Designing a minibinder against a mycobacterial prevent-host-death family protein

How does a small protein grip a surface that mixes greasy side chains with acidic ones? Burying nonpolar groups is favorable, but stripping water from a carboxylate is costly unless it finds a partner. That is the problem posed by this mostly helical site on a prevent-host-death family protein from Mycobacterium. Every structure and binding outcome here is computed, not measured.

Target sequence, possibly one domain of the protein: MRRRDAEDLVLITASRAAQQREAASATSRLFVAMMQHGRGARDLVTEALPDAFPWVAFLSQEEVHEFVDELVATMRAADSIDNPVPVAQVIESWRHTAEVLADPELAAVLAAPSDGDYGRVPPPE

Starting binder, 66 residues: MSILKENIRILREFFNYAEDNGQSIADMTDDEIEHLIYEMSKSYDDEDKIYIEQAKKIFKIWQEKQ

The binder meets the target mainly through its first and third helices. Each variant is made from, and compared with, the best design so far, called the current lead. Mutations always refer to binder residues.

1. Is Asp20→His + Tyr51→Asn something I would regret ordering? Prediction: probably, as binding gets worse. In the starting design, Asp20 in helix 1 only grazes target Gln89, while Tyr51 in helix 3 rests against target Ser114. The variant has no reliable docked structure, so its contacts are unknown. Losing the aromatic ring may matter, but the two mutations cannot be separated.

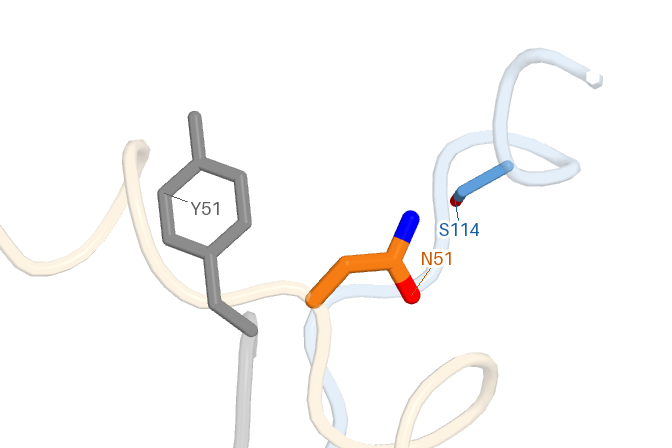
Tyr51→Asn beside target Ser114, with the old side chain gray, the new one orange and target residues blue, as in all the close-ups. Dashes in these pictures mark polar contacts in a single prediction; the text counts only contacts that most of the models share.

2. Could you check whether Ile25→His + Lys65→Phe gives the target a stronger partner? Prediction: no, a weaker one. Ile25, in a loop, lies against target His96, and Lys65 in helix 3 forms salt bridges with target Asp103 and Glu105. The variant cannot be placed with confidence. Phenylalanine cannot make salt bridges and histidine is more polar than isoleucine, so either change could be responsible.

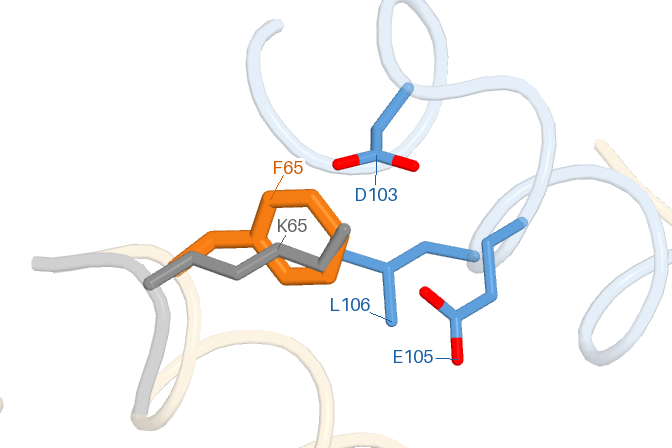
Lys65→Phe near target Asp103, Glu105 and Leu106, with the variant laid onto the earlier design's pose.

3. What would you expect from Ile58→Met? Prediction: weaker binding, likely. Ile58 in helix 3 nestles against target Val100, Val109 and Leu110. Methionine is also nonpolar, but it yields no dependable pose. Perhaps this patch suits a compact, branched side chain better than a long, flexible one.

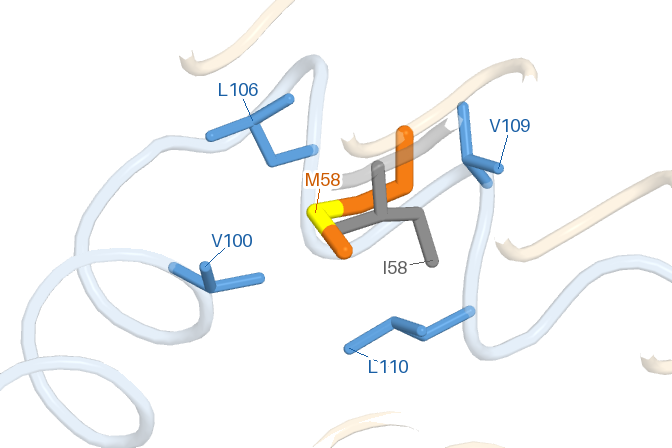
Ile58→Met among target Val100, Leu106, Val109 and Leu110.

4. Does Lys65→Tyr damage binding? Prediction: it does; binding suffers. The placement is again uncertain, but this time position 65 changes alone. Removing the positive charge that pairs with target Asp103 and Glu105 is a plausible cause.

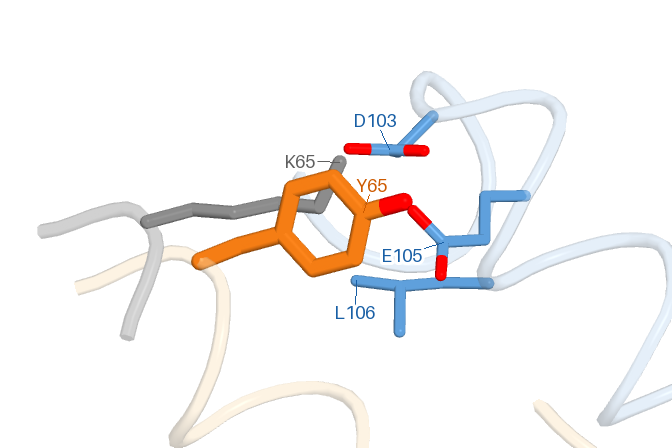
Lys65→Tyr near target Asp103, Glu105 and Leu106, with the variant superposed on the earlier design's pose.

5. Is Asn16→Arg likely to strengthen binding? Prediction: yes, by a large margin. Asn16 in helix 1 hydrogen-bonds to target Ser93. Arginine reaches farther, forming a salt bridge with target Glu70 and lying along Gln89, Val90 and Ser93. Binder Ile8, Glu19 and Lys65 also gain packing. A long, positive side chain seems to suit this acidic neighborhood, and the variant becomes the current lead.

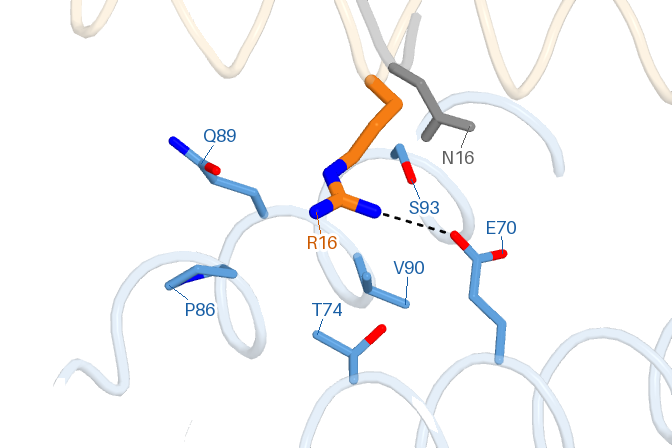
Asn16→Arg with target Glu70, Thr74, Pro86, Gln89, Val90 and Ser93.

6. Would I regret ordering Arg12→Pro? Prediction: very probably, as binding gets far worse. Arg12 in helix 1 pairs with target Glu70 and leans on Trp94. Proline touches target Ser93, Trp94 and Thr97 but loses the salt bridge. The binder shifts, and its Leu4 and Asn7 give up packing and a hydrogen bond, respectively, around target Leu110. Proline lacks a backbone NH, so it may also distort the helix.

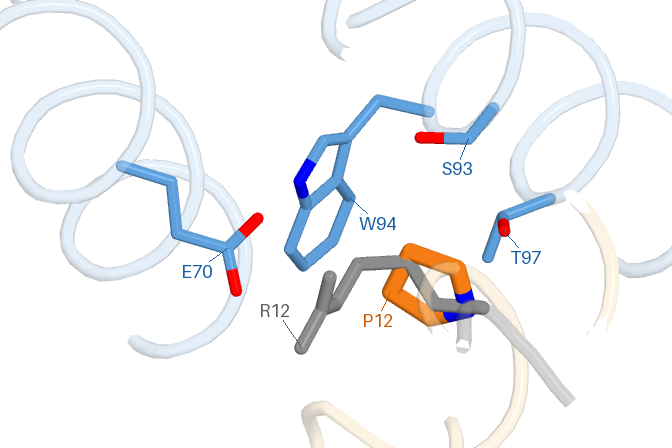
Arg12→Pro with target Glu70, Ser93, Trp94 and Thr97.

7. Does Leu4→Phe give the target a stronger partner than the current lead? Prediction: no, a weaker one. At this position in the N-terminal loop, both side chains rest on target Leu110 and Ala111. The contacts do not explain the decline.

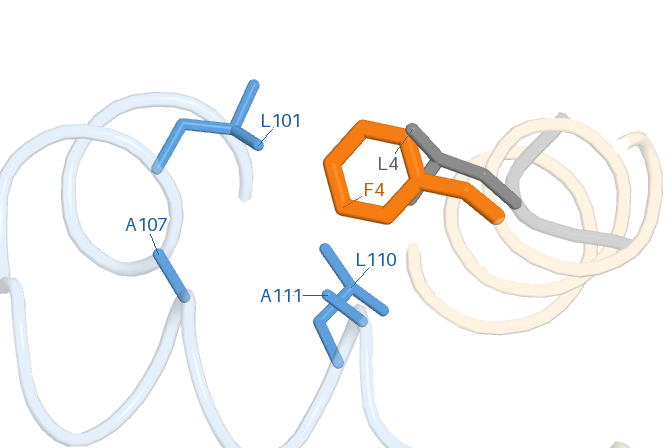
Leu4→Phe near target Leu101, Ala107, Leu110 and Ala111.

8. What should we expect from Lys57→Glu + Ile61→Leu? Prediction: stronger binding, probably. Both positions lie in helix 3. Glu57 keeps the contact with target Val109 but loses lysine's salt bridge to Asp115, while Leu61 sits on target Leu106 as isoleucine does. In helix 1, Arg16 and Glu19 gain hydrogen bonds to target Ser93, and Arg12 loses its salt bridge to Glu70. Leucine's greater helix propensity might help, but neither mutation can be credited alone. Both are carried into the current lead.

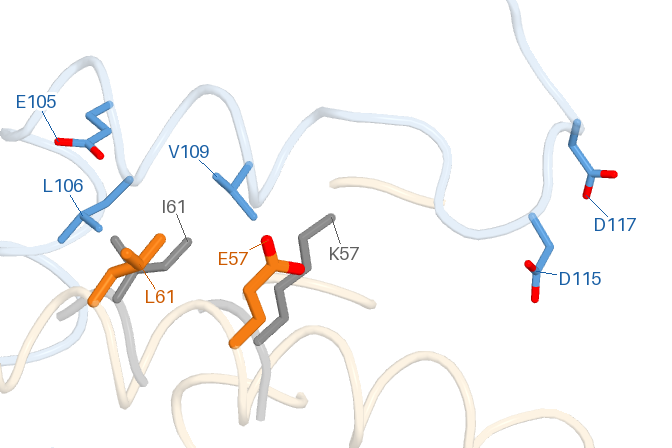
Lys57→Glu + Ile61→Leu with target Glu105, Leu106, Val109, Asp115 and Asp117.

9. Does Arg12→Lys harm binding? Prediction: it doesn't; binding improves. In the current lead, Arg12 touches target Ser93 and Trp94 without pairing with Glu70. Lysine keeps those contacts, adds target Thr97 and restores the salt bridge, which suggests that its slimmer tip fits better here. Binder Leu4 also moves from target Leu110 and Ala111 to Glu63 and Glu66, and binder Lys5 loses its salt bridge to Glu62. This variant is now the current lead.

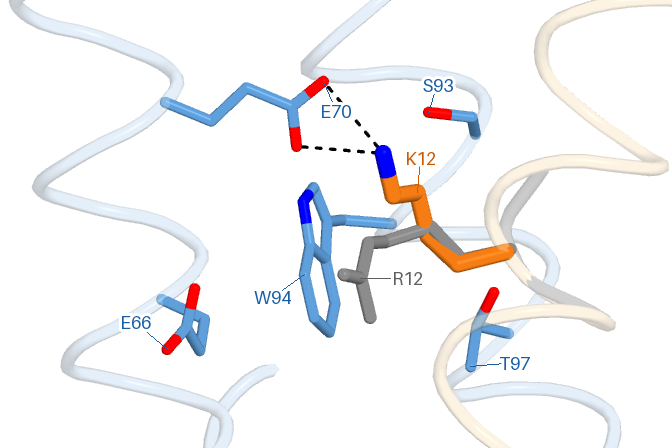
Arg12→Lys with target Glu66, Glu70, Ser93, Trp94 and Thr97.

10. Is Ile8→Val likely to strengthen binding? Prediction: no, it is probably neutral. The smaller side chain in helix 1 still touches target Glu63 and trades Leu110 for Leu101. One nonpolar contact apparently stands in for another, and the current lead keeps Ile8.

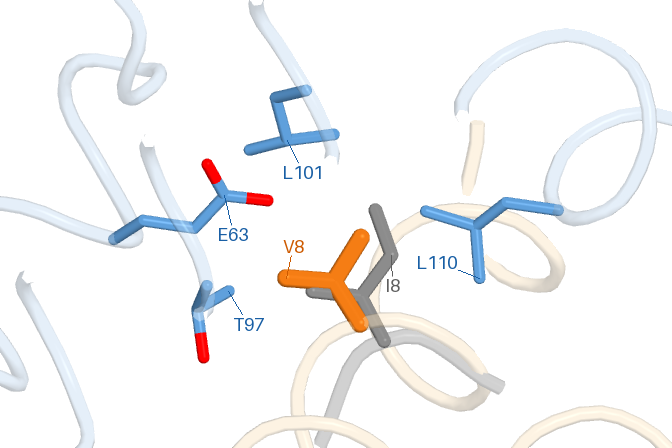
Ile8→Val with target Glu63, Thr97, Leu101 and Leu110.

11. Is Lys65→Tyr an order I would regret on this lead? Prediction: probably, as binding gets worse. Tyrosine retains the packing on target Asp103 and Leu106, but a hydrogen bond to Glu105 replaces the salt bridges to Asp103 and Glu105, and the pose shifts. As in variant 4, a neutral ring seems a poor substitute for a positive charge beside these carboxylates.

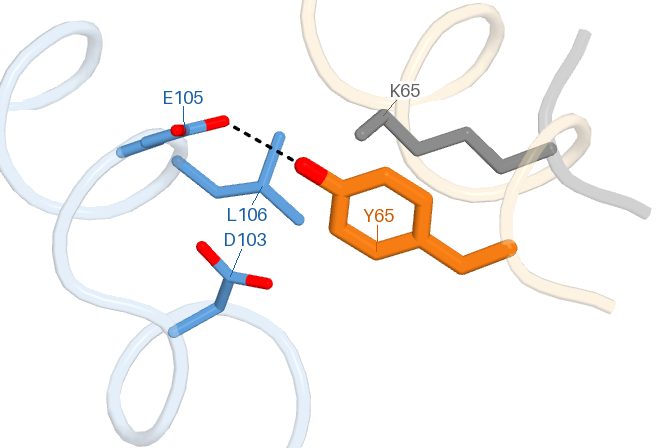
Lys65→Tyr with target Asp103, Glu105 and Leu106.

12. Could you check whether Leu4→Phe makes the current lead a stronger partner? Prediction: no, an equivalent one. Leu4 now lies against target Glu63, Glu66 and Trp94, whereas phenylalanine finds no lasting contact. Binder Gln54 gains packing on target Val109. The contrast with variant 7 suggests that this mutation's effect depends on the rest of the design. Leu4 stays.

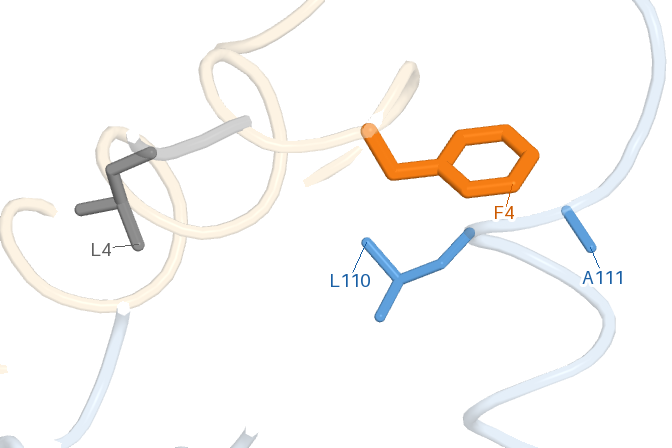
Leu4→Phe near target Leu110 and Ala111, with the old binder laid onto the new pose.

13. What would you expect from Leu4→Phe + Lys12→Pro? Prediction: much weaker binding. Phe4 settles on target Leu110. Pro12 keeps lysine's packing partners but loses the salt bridge to target Glu70, the binder shifts, and its Asn7 lets go of target Leu110. Since Leu4→Phe alone is neutral on this lead, proline is the likely cause, consistent with variant 6.

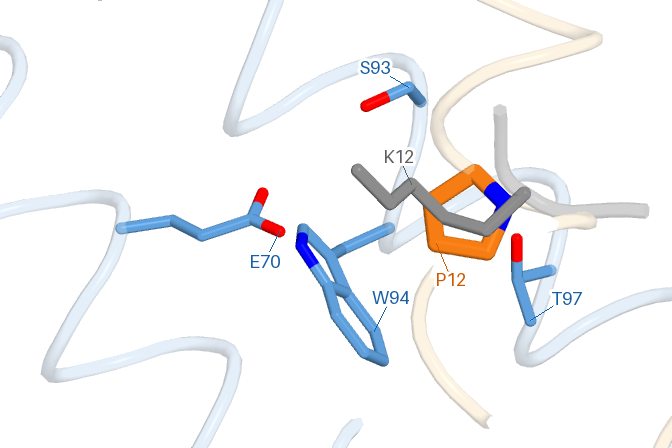
Lys12→Pro with target Glu70, Ser93, Trp94 and Thr97.

14. Does Ile58→Val damage binding? Prediction: it doesn't; binding holds steady. Valine reaches the same target residues, Val100, Val109 and Leu110, although the pose shifts and contacts near the binder's N-terminus rearrange. Valine shares isoleucine's branching next to the backbone, which may be why it is tolerated where methionine, in an earlier design, is not. The current lead keeps Ile58.

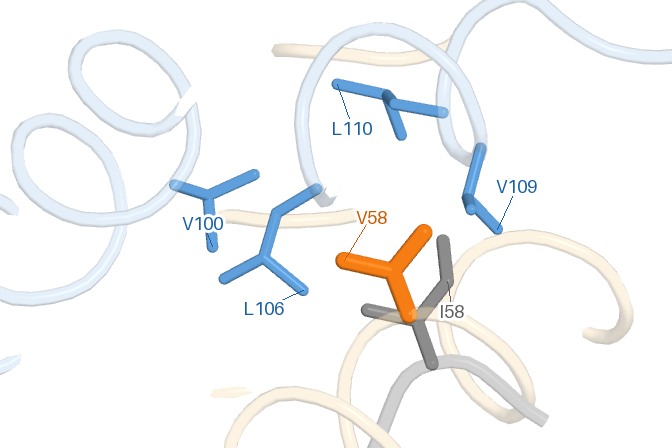
Ile58→Val among target Val100, Leu106, Val109 and Leu110.

15. Is Ile8→Val + Asp27→Glu likely to strengthen binding? Prediction: no, it is probably neutral. Val8 keeps target Glu63 and loses Leu110. Asp27, in a loop, has no persistent partner, and the longer glutamate only brushes target Asp5. Both changes appear tolerated, and neither is kept.

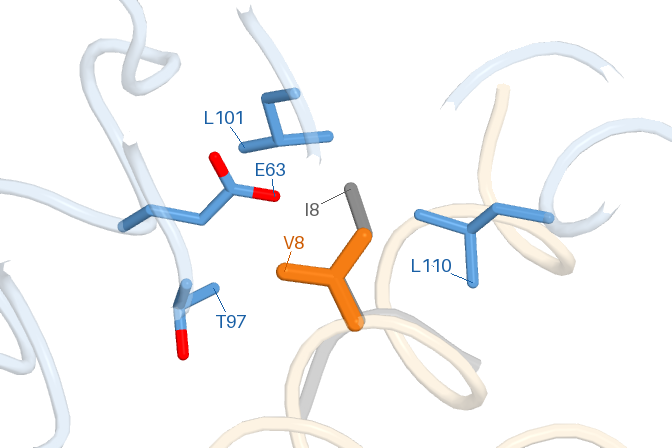
Ile8→Val with target Glu63, Thr97, Leu101 and Leu110.

16. Would I regret ordering Gln54→Asn? Prediction: not really; binding is about the same. Gln54 in helix 3 hydrogen-bonds to the target backbone at Val109, Leu110 and Ala112, while the shorter asparagine makes no stable contact. Those bonds may be worth little more than bonds to water. Alternatively, new contacts from binder Leu4 to target Leu110 and Ala111, and from binder Lys5 to Glu62, may compensate. Gln54 stays.

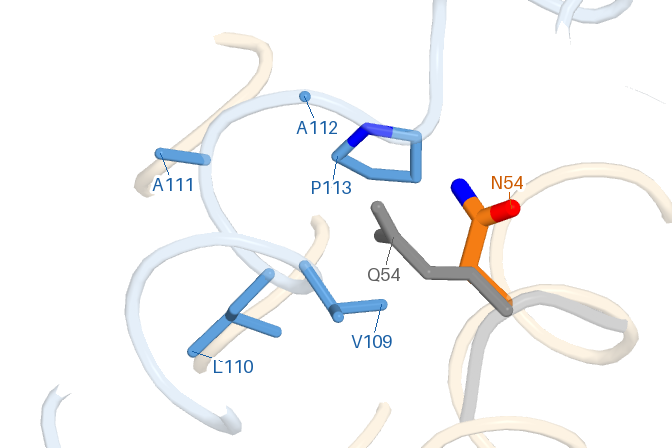
Gln54→Asn beside target Val109, Leu110, Ala111, Ala112 and Pro113.

17. Does Glu57→Tyr give the target a stronger partner? Prediction: no, a comparable one. Tyrosine lies against target Val109, as glutamate and lysine do, and its ring finds no additional partner. This contact seems to need little more than some side-chain carbon. The current lead keeps Glu57.

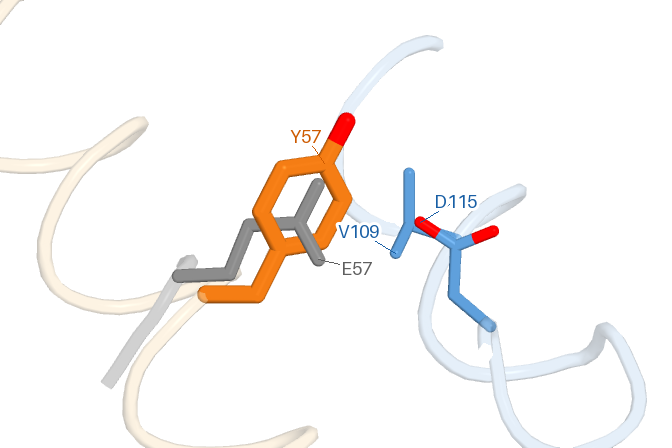
Glu57→Tyr near target Val109 and Asp115.

18. What should we expect from Lys5→Tyr? Prediction: roughly unchanged binding. Lys5, in the N-terminal loop, has no lasting hold on the target in the current lead, and tyrosine gains none. With little at stake here, the tie is unsurprising, and Lys5 remains.

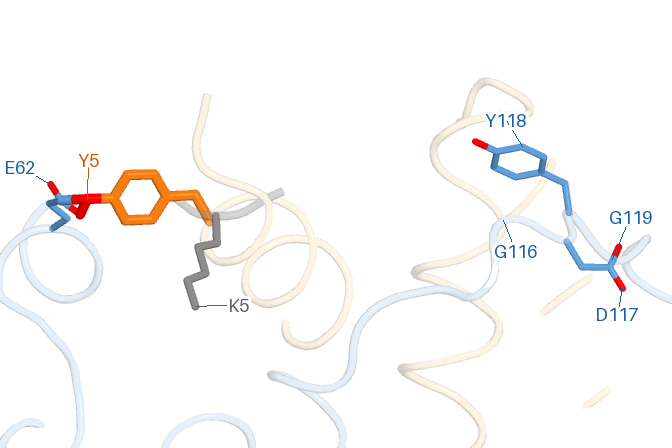
Lys5→Tyr with target Glu62, Gly116, Asp117, Tyr118 and Gly119.

19. Does Glu19→Leu + Ile58→Val hurt binding? Prediction: it doesn't; binding is stable. Leu19 in helix 1 keeps the packing on target Gln89, Glu92 and Ser93 and removes a negative charge close to Glu92. It loses the hydrogen bond to the target's Ser93 backbone but gains a backbone hydrogen bond with Gln89. Val58 keeps isoleucine's partners and is neutral alone, so the exchanges at position 19 may roughly cancel. Neither mutation is kept.

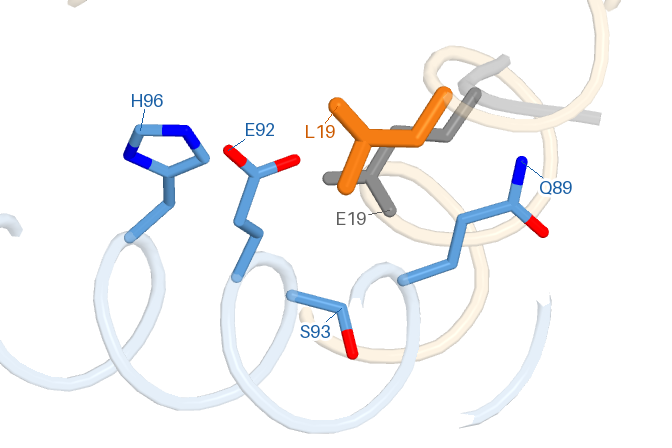
Glu19→Leu with target Gln89, Glu92, Ser93 and His96.

The best design overall is variant 9, which carries Arg12→Lys + Asn16→Arg + Lys57→Glu + Ile61→Leu. It has a confidently modelled interface and is predicted to bind far better than the starting design.

Final sequence: MSILKENIRILKEFFRYAEDNGQSIADMTDDEIEHLIYEMSKSYDDEDKIYIEQAKEIFKLWQEKQ

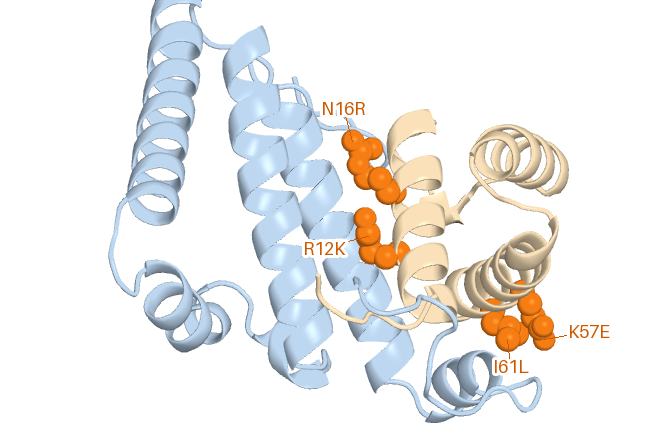
The final complex, with the target pale blue, the binder pale orange and the side chains that differ from the start as orange spheres.

What does this target want from a binder? The predictions favor a nonpolar center flanked by positive charges. Binder Leu11, Phe15, Ile58, Leu61 and Trp62 cover target His96, Val100, Leu106, Val109 and Leu110, although positions 11, 15 and 62 are untested. Position 58 does best with a compact, branched side chain, either isoleucine or valine.

Around that center, the predictions favor lysine at binder position 12, facing target Glu70, and lysine at 65, facing target Asp103 and Glu105. Arginine at 16 brings a large predicted gain. In the final model it packs against and hydrogen-bonds to target Gln89 and no longer pairs with Glu70, so its value may extend beyond that salt bridge. Glu57 and Leu61 are favored as a pair.

Binder positions 5, 8, 19, 27, 54 and 57 accept the substitutions tried on the final design with little predicted change, even when hydrogen bonds are lost. The predictions argue against proline at 12, methionine at 58 and an aromatic ring in place of the charge at 65, and they show no benefit from phenylalanine at 4.